A nanobody against Brachyspira bacteriohemerythrin

The binder covered a mostly helical surface of bacteriohemerythrin from Brachyspira, where tyrosines and aliphatic side chains lay among asparagines, serines and charged residues.

Target sequence: MDWSESYNTNNEHIDEQHKKLLNFINDIYSAIYEEDEDRVKNVFNMTLDYTKYHFADEEKLQKENADRYKKIKEHFEQHRSFENLVSKKISELNTSNNWKNTALDMANILSKWLIQHIGVWDKEFVKIAGI

Starting nanobody: EVQLVESGGGLVQAGGSLRLSCAASGSISSNNIMRWYRQAPGKQRELVASIIGDVYKVYVDSVKGRFTISRDNAENTLYLQMNSLKPEDTAVYYCWDEDLKTGSKKYWGQGTQVTVSS

Modelled complex:
């Protein structure tokens, strides 16, 4: 996946973190292409760790702008739902008899979620907060 | 099961463009890897491009920047956009699909001829 200008929130800090997430997702696809099961599992775990870091940092910014941004509760729920989904999928991957199919399904979910979340939630937050 | 039919091949002058299509029939897996291969006269079949998860693309060095692989899941069609064509691109081009849900069952198309004149 290539970075697109349509993904820009126009907050440099947030955009840098989104680019790192996209790079983790690309590493998952690359590992699937190389048929490297151990690498796939390791990159998924690193992706979850970075996702939690990114969400915590973004949520701090949202709390600091609560006077302007009124969708904080719903936005946090999106983040928790995604973290739980990724954690569950990692557990499924570790027990899967068909790791390549499971890994590709997970990678597709992550890539679609990231783009939709940026477009619907993060761009709106940055615009409303003026950050 | 899955049948793959390529189209869009033909004769083109060097520097020209062609767009190959590969129409898939039957039960295409939502979790698959698709590729284009080519075979020039007297040579072995070689990989040209792969697409993984609709968005992750891999190319051989000789076609990077000139060829673009893409797919349309609604139409069950794989594409190869070929620009800045060279005589050495002359080959039969084959569509290929790997169904990950069935333990990596693989399917080949019949091929389409591309001829690039100097």
């Amino acid at each position: 996946m290539d970075w697109s200008e349509s993904y820009n929130t126009n907050n440099e800090h947030i955009d840098e973190q989104h680019k790192k997430l996209l790079n983790f997702i690309n590493d998952i696809y690359s590992a699937i292409y190389e048929e490297d099961e151990d690498r796939v599992k390791n990159v998924f775990n690193m992706t979850l760790d970075y996702t939690k870091y990114h969400f915590a940092d973004e949520e701090k910014l949202q709390k600091e702008n609560a006077d302007r941004y009124k969708k904080i509760k719903e936005h946090f729920e999106q983040h928790r739902s995604f973290e739980n989904l990724v954690s569950k999928k990692i557990s499924e991957l570790n027990t899967s008899n068909n790791w390549k199919n499971t890994a590709l399904d997970m990678a597709n979910i992550l890539s679609k979620w990231l783009i939709q979340h940026i477009g619907v939630w993060d761009k709106e937050f940055v615009k409303i907060a003026g950050i | 099961e899955v049948q793959l039919v390529e189209s869009g091949g033909g004769l083109v002058q060097a520097g020209g463009s062609l767009r190959l299509s590969c129409a898939a029939s039957g039960s295409i897996s939502s979790n698959n890897i698709m590729r284009w291969y080519r075979q020039a006269p007297g040579k072995q079949r070689e990989l040209v491009a792969s697409i993984i998860g609709d968005v992750y693309k891999v190319y051989v060095d000789s076609v990077k920047g000139r060829f673009t692989i893409s797919r349309d899941n609604a139409e069950n069609t794989l594409y190869l956009q070929m620009n800045s064509l060279k005589p050495e691109d002359t080959a039969v081009y084959y569509c290929w699909d790997e169904d990950l849900k069935t333990g990596s069952k693989k399917y080949w198309g019949q091929g389409t001829q591309v001829t690039v004149s100097s």

Numbering runs sequentially along each chain, not by an antibody scheme. The covered surface included the target's N-terminal M1, one helical stretch bearing N26, Y29, S30 and Y33, and another running from K100 to I115. All structures and binding changes described here were computed, not measured. Each round made replacements in the incumbent, the best design so far, and was judged against it.

Round 1. S50G+Y56D+G103Y was predicted to diminish binding sharply. In CDR2, S50 had packed against target Y33, and Y56 against target N26, Y29 and S30, while G103 in CDR3 had grazed target N98. No reliable pose emerged. Losing the tyrosine ring may have been costly, but the three effects could not be separated.

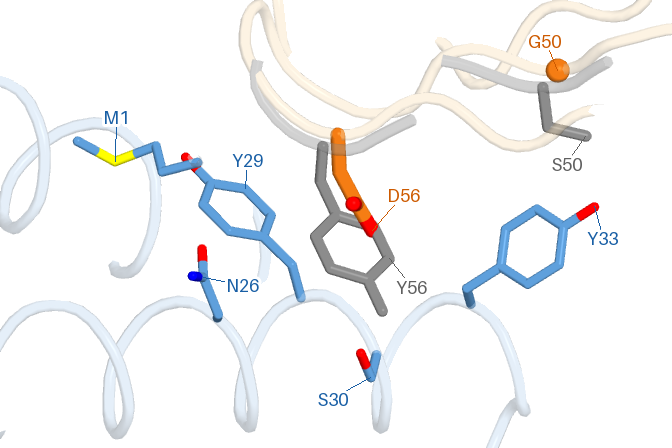
Y56D and S50G near target M1, N26, Y29, S30 and Y33, with old side chains gray, new ones orange and target residues blue. Here and below, any dashes link polar atoms that lie close in one sampled model; some don't hold up in repeat predictions, and the text doesn't count them.

Round 2. I33F+Y56F left predicted binding about the same, and the incumbent stayed. In CDR1, I33 had only brushed target K100, whereas F33 lay against target I32 and L104. Binder F56 kept contact with target Y29 and S30 but lost N26. Either both changes were mild or they cancelled out.

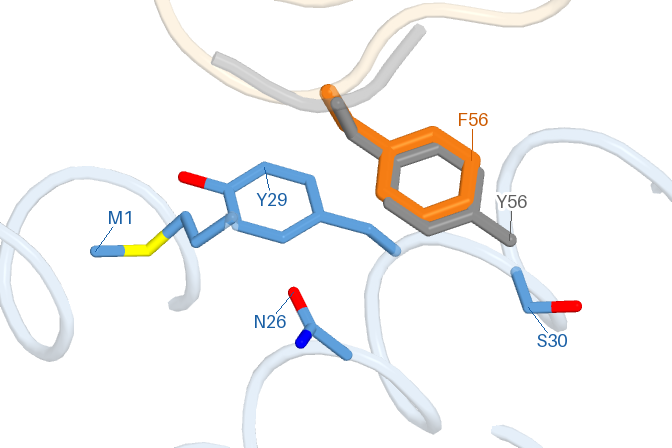
Y56F beside target M1, N26, Y29 and S30.

Round 3. With E98Y+G103D, predicted binding fell steeply. E98 in CDR3 had formed a salt bridge with target K100, which neutral tyrosine could not reproduce. That loss was a plausible cause, although the new aspartate may have contributed and the model could not place the variant with confidence.

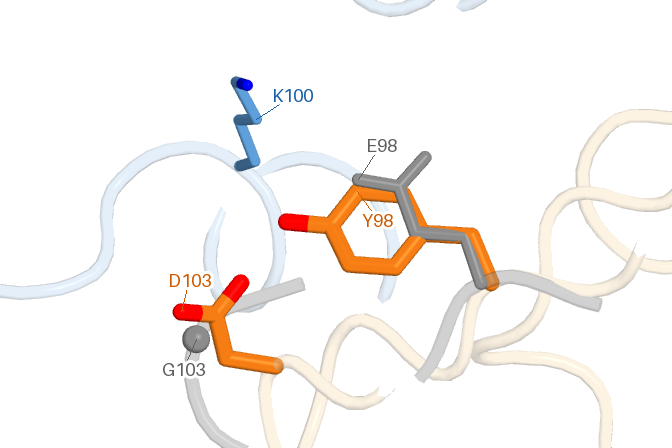
E98Y and G103D with target K100.

Round 4. N31Y+N32M+V58W was predicted to diminish binding greatly. N31 in CDR1 had hydrogen-bonded to target N101, including its backbone, and rested on L104 and D105. Binder N32 had skimmed target L104, and V58 in CDR2 had met target Y33. All three side chains grew, so crowding was possible, but no dependable complex was available to show it.

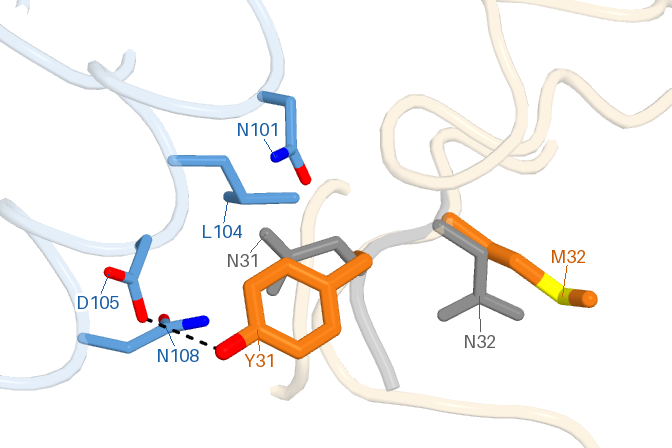
N31Y and N32M near target N101, L104, D105 and N108.

Round 5. A large predicted loss of binding followed I52V+G53D, both in CDR2. I52 had packed against target Y33, and G53 had lain just within reach of target Y29, L104 and N108. The variant's position was uncertain. Aspartate may have forced bulk and charge into a space suited to glycine.

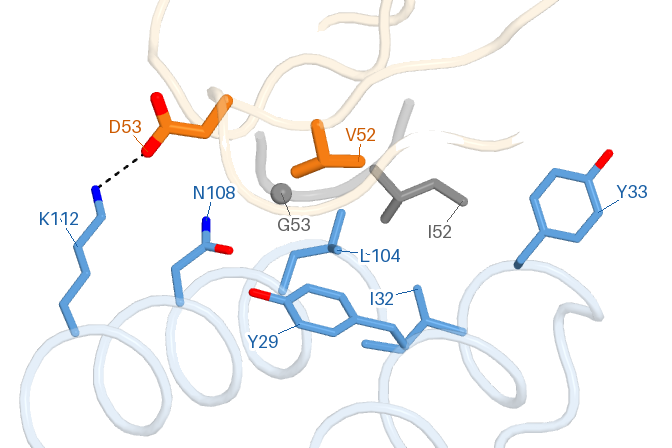
I52V and G53D among target Y29, I32, Y33, L104, N108 and K112.

Round 6. L100F was predicted to diminish binding. This CDR3 leucine had nestled against target K100, N101 and L104, with its backbone hydrogen-bonded to N98. The variant docked differently, with F100 against target K20, suggesting that the rigid ring fitted the original site less well.

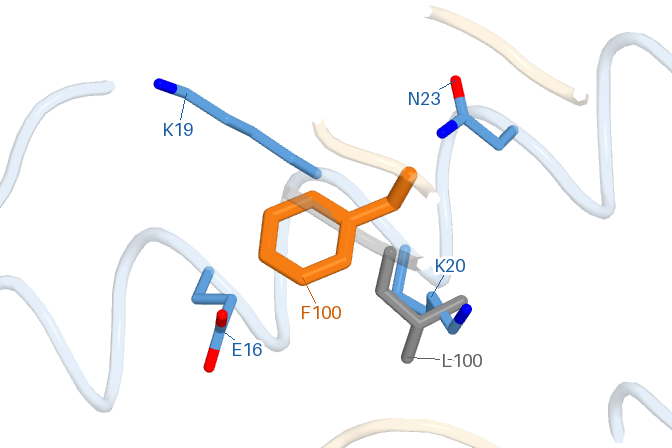
L100F near target E16, K19, K20 and N23, with the old binder laid onto the new pose.

Round 7. I52W alone was predicted to diminish binding severely. The isoleucine had sat against target Y33, and with tryptophan no convincing pose remained. The much larger indole was probably more than this space could hold.

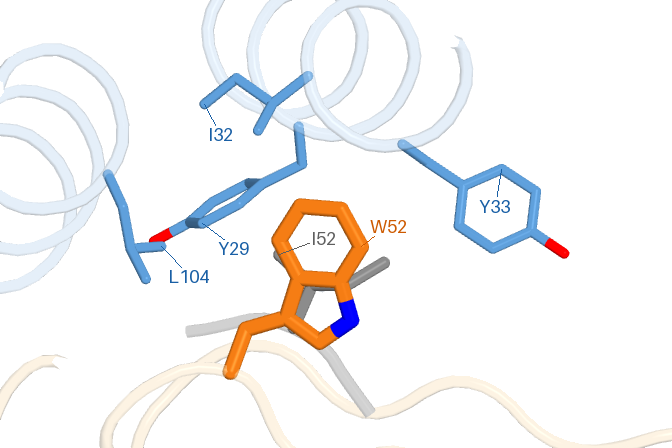
I52W beside target Y29, I32, Y33 and L104.

Round 8. Predicted binding also dropped heavily with G53R. The glycine had made only glancing contact with target Y29, L104 and N108, and the arginine variant could not be docked reliably. Sparse contact evidently need not mean spare room, since a glycine may be what lets a loop approach closely.

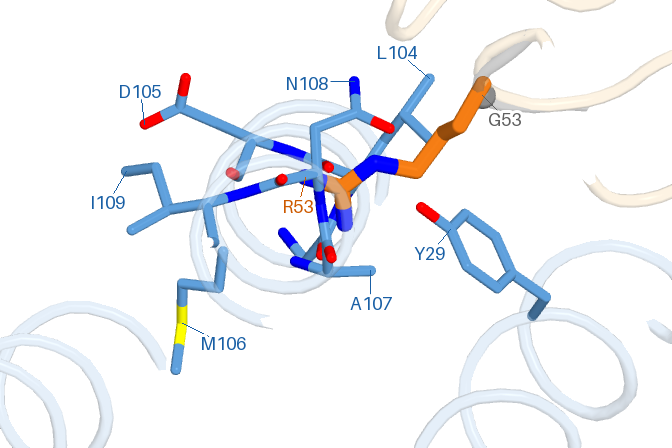
G53R near target Y29, L104, D105 and N108, with the variant laid onto the earlier design's pose.

Round 9. V55I was predicted to diminish binding. V55 in CDR2 had touched target M1 and Y29, but the variant adopted another pose, with I55 against target Y53. The contacts did not explain why one added carbon had this effect.

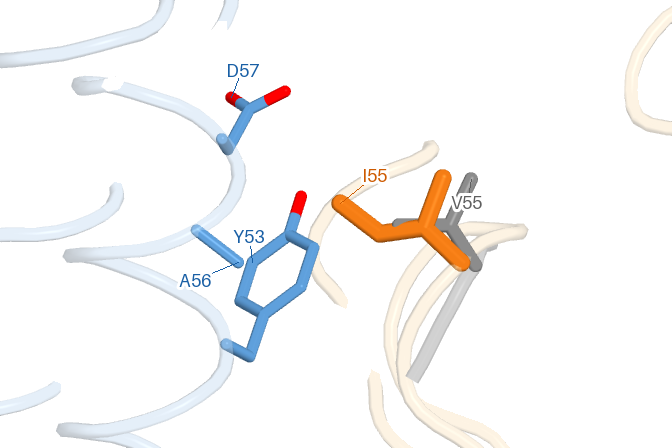
V55I near target Y53, A56 and D57, with the old binder laid onto the new pose.

Round 10. K57I was predicted to boost binding, and the variant became the incumbent. Neither lysine nor isoleucine at this CDR2 position made steady contact with the target, so the cause was presumably indirect. Isoleucine favors extended strands and may have steadied the neighboring contact residues.

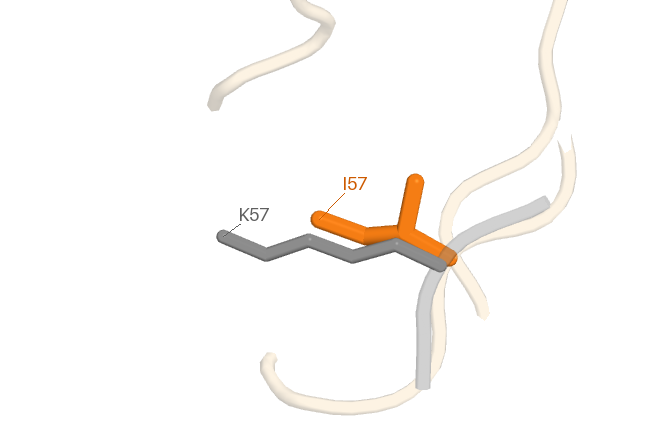
K57I, with no target residue close enough to be drawn.

Round 11. I52V+Y56N was predicted to diminish binding markedly and gave no trustworthy pose. It trimmed the side chain facing target Y33 and removed the ring lying across target N26, Y29 and S30. As in round 1, a small polar residue may have been a poor substitute for that broad surface.

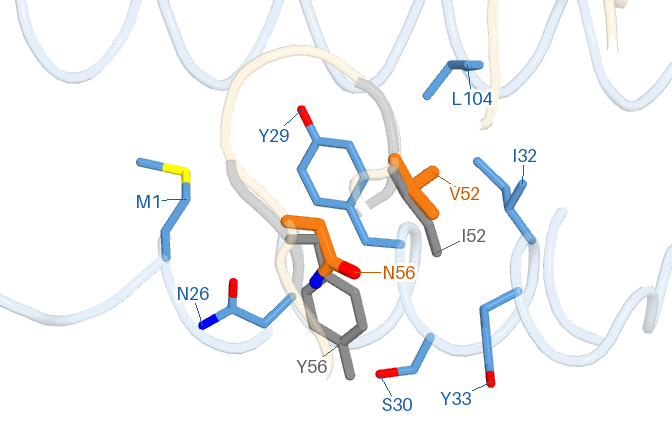
Y56N and I52V near target M1, N26, Y29, S30, Y33 and L104.

Round 12. For N31P+Y56T, the predicted decline in binding was again large. Proline lacked the amide with which binder N31 had bonded to target N101, and threonine lacked the ring that had covered target N26, Y29 and S30. With the complex unresolved, either loss could have been responsible.

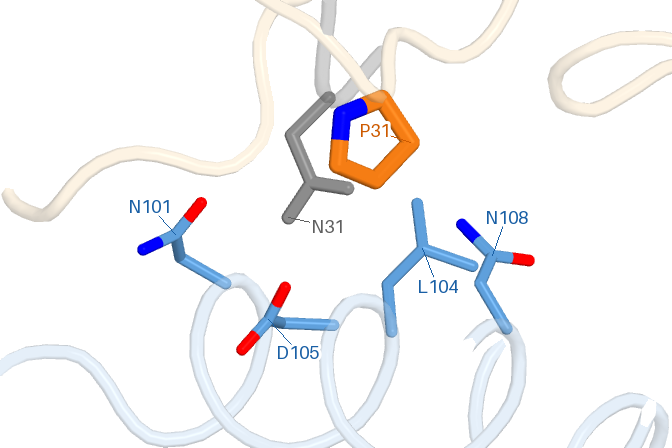
N31P near target N101, L104, D105 and N108, with the variant laid onto the earlier design's pose.

Round 13. G53I+L100N was predicted to diminish binding. Where glycine had grazed target L104 and N108, I53 pressed on Y29 and N108, and binder N100 kept all the leucine's partners. Binder N31 also gained a hydrogen bond to target D105, and I52 reached target Y29. Crowding at position 53, or the cost of burying a polar amide at 100, may have outweighed these additions.

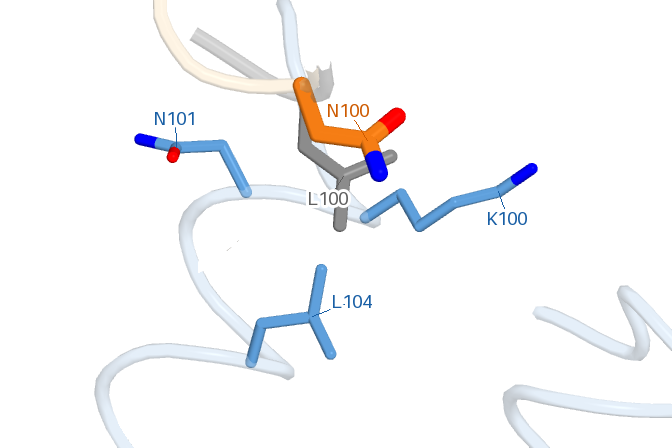
L100N against target K100, N101 and L104.

Round 14. V58N+K101Y brought a steep fall in predicted binding. V58 had offered target Y33 a nonpolar surface, and K101 in CDR3 had lightly touched target N98 and N101. No credible pose showed whether the short polar asparagine or the bulky tyrosine mattered more.

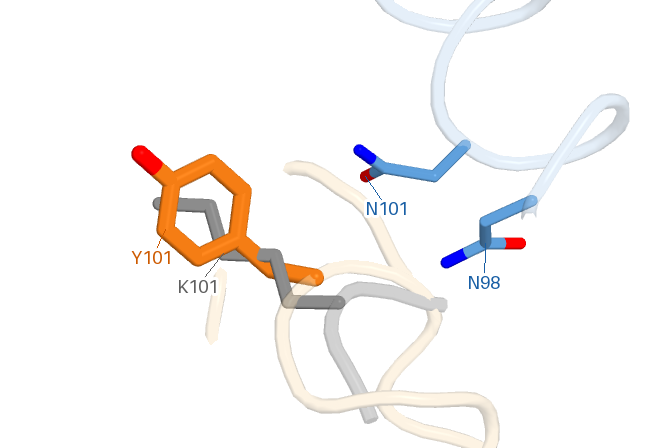
K101Y beside target N98 and N101.

Round 15. I52V+V58K was predicted to boost binding, and both replacements were carried forward. Both positions still packed against target Y33, lysine perhaps laying its methylene chain along the ring. Yet binder N31 lost its contact with target L104 and its bond to the N101 backbone, and binder L47 left target Y33, so the contacts did not account for the gain. Valine's acceptance here suggested that its partners had caused the losses in rounds 5 and 11.

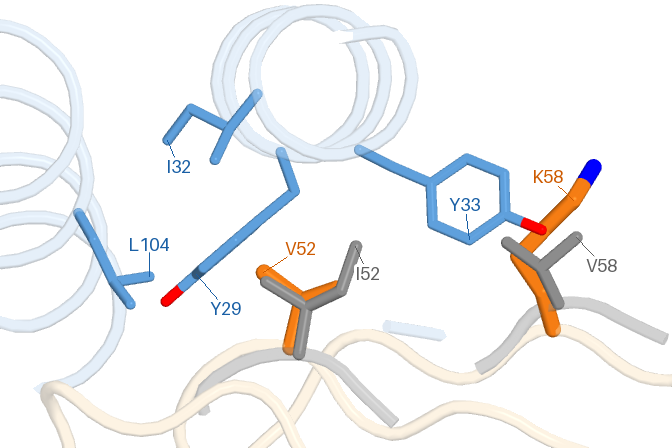
I52V and V58K near target Y29, I32, Y33 and L104.

Round 16. R35K+V55F+K101P was predicted to boost binding, giving a new incumbent. F55 kept the valine's contacts with target M1 and Y29, reached S111, K112 and I115, and formed a backbone-to-backbone hydrogen bond with M1. K35 in CDR1 settled against target Y33 and P101 against target N101, where their predecessors had scarcely made contact. Binder S50 gained a hydrogen bond to target Y33, and N31 regained its bond to the target N101 backbone. The flat ring may have spanned a patch that valine and isoleucine could not, though no replacement was isolated.

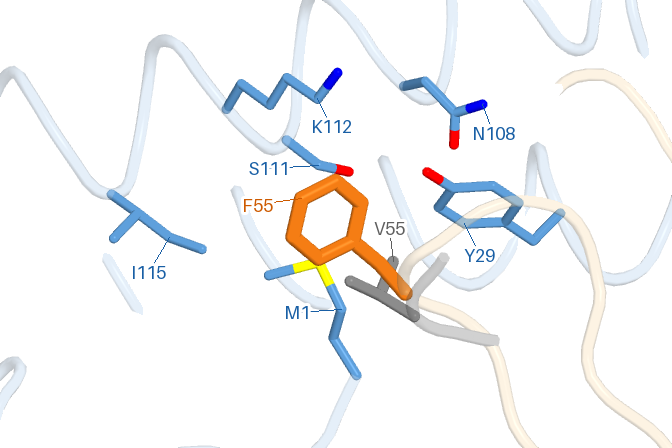
V55F among target M1, Y29, N108, S111, K112 and I115.

Round 17. G53K was predicted to diminish binding. The lysine packed against target N108, which glycine had only skimmed, and binder V52 gained target L104. However, binder D54 lost its salt bridge to target K112, and Y56 lost target N26. Making room for a side chain had apparently disturbed the rest of CDR2.

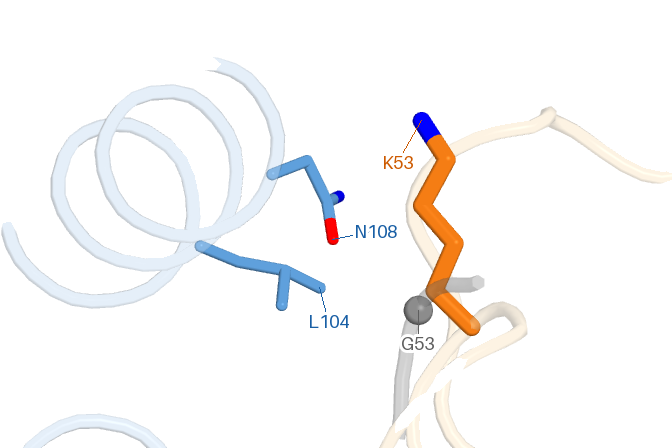
G53K beside target L104 and N108.

Round 18. D54N+P101L was predicted to diminish binding substantially. D54 in CDR2 had made a backbone hydrogen bond to target N108 and the salt bridge to K112, whereas neutral N54 merely brushed N108. Binder L101 only grazed target N98 and N101, losing the proline's closer fit, although N31 gained contact with target D105. The missing charge was a likely factor, but the two replacements were not tested apart.

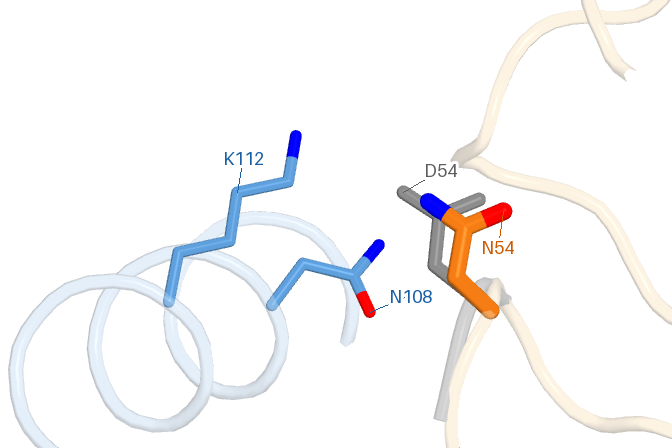
D54N with target N108 and K112.

The best design was the incumbent from round 16, carrying R35K+I52V+V55F+K57I+V58K+K101P. Its interface was modelled with confidence, and it was predicted to bind far better than the starting nanobody.

Final nanobody: EVQLVESGGGLVQAGGSLRLSCAASGSISSNNIMKWYRQAPGKQRELVASIVGDFYIKYVDSVKGRFTISRDNAENTLYLQMNSLKPEDTAVYYCWDEDLPTGSKKYWGQGTQVTVSS

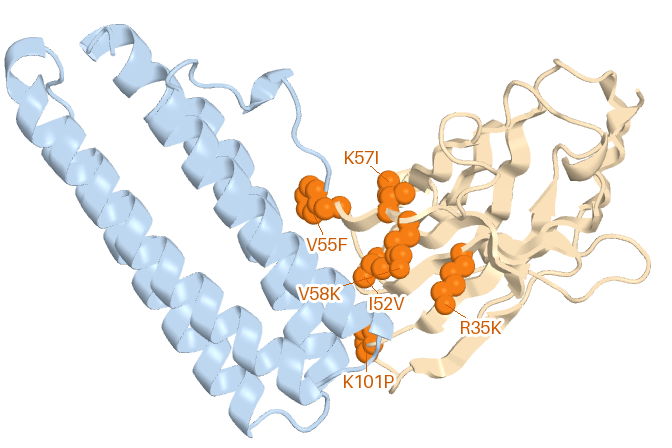
The whole final complex, with the target pale blue, the binder pale orange and side chains that differ from the start as orange spheres.

The predictions favored a binder that surrounded target Y33, using a compact aliphatic residue at 52, a hydrogen-bonding serine at 50, and lysines at 35 and 58. The best design placed aromatic rings at 55, spanning target M1, Y29 and I115, and at 56, over target N26, Y29 and S30. Its polar anchors were N31 to target N101, D54 to target N108 and K112, and E98 to target K100, although E98 also lay near the like-charged target E35. Leucine at 100 and proline at 101 fitted around target N101, and isoleucine at 57 helped without steady contact.

The predictions disfavored every side chain tried in place of G53, as well as tryptophan at 52, isoleucine at 55 and phenylalanine at 100. They also argued against small polar residues at 56 and against removing the polar anchors, though that evidence came only from combined replacements.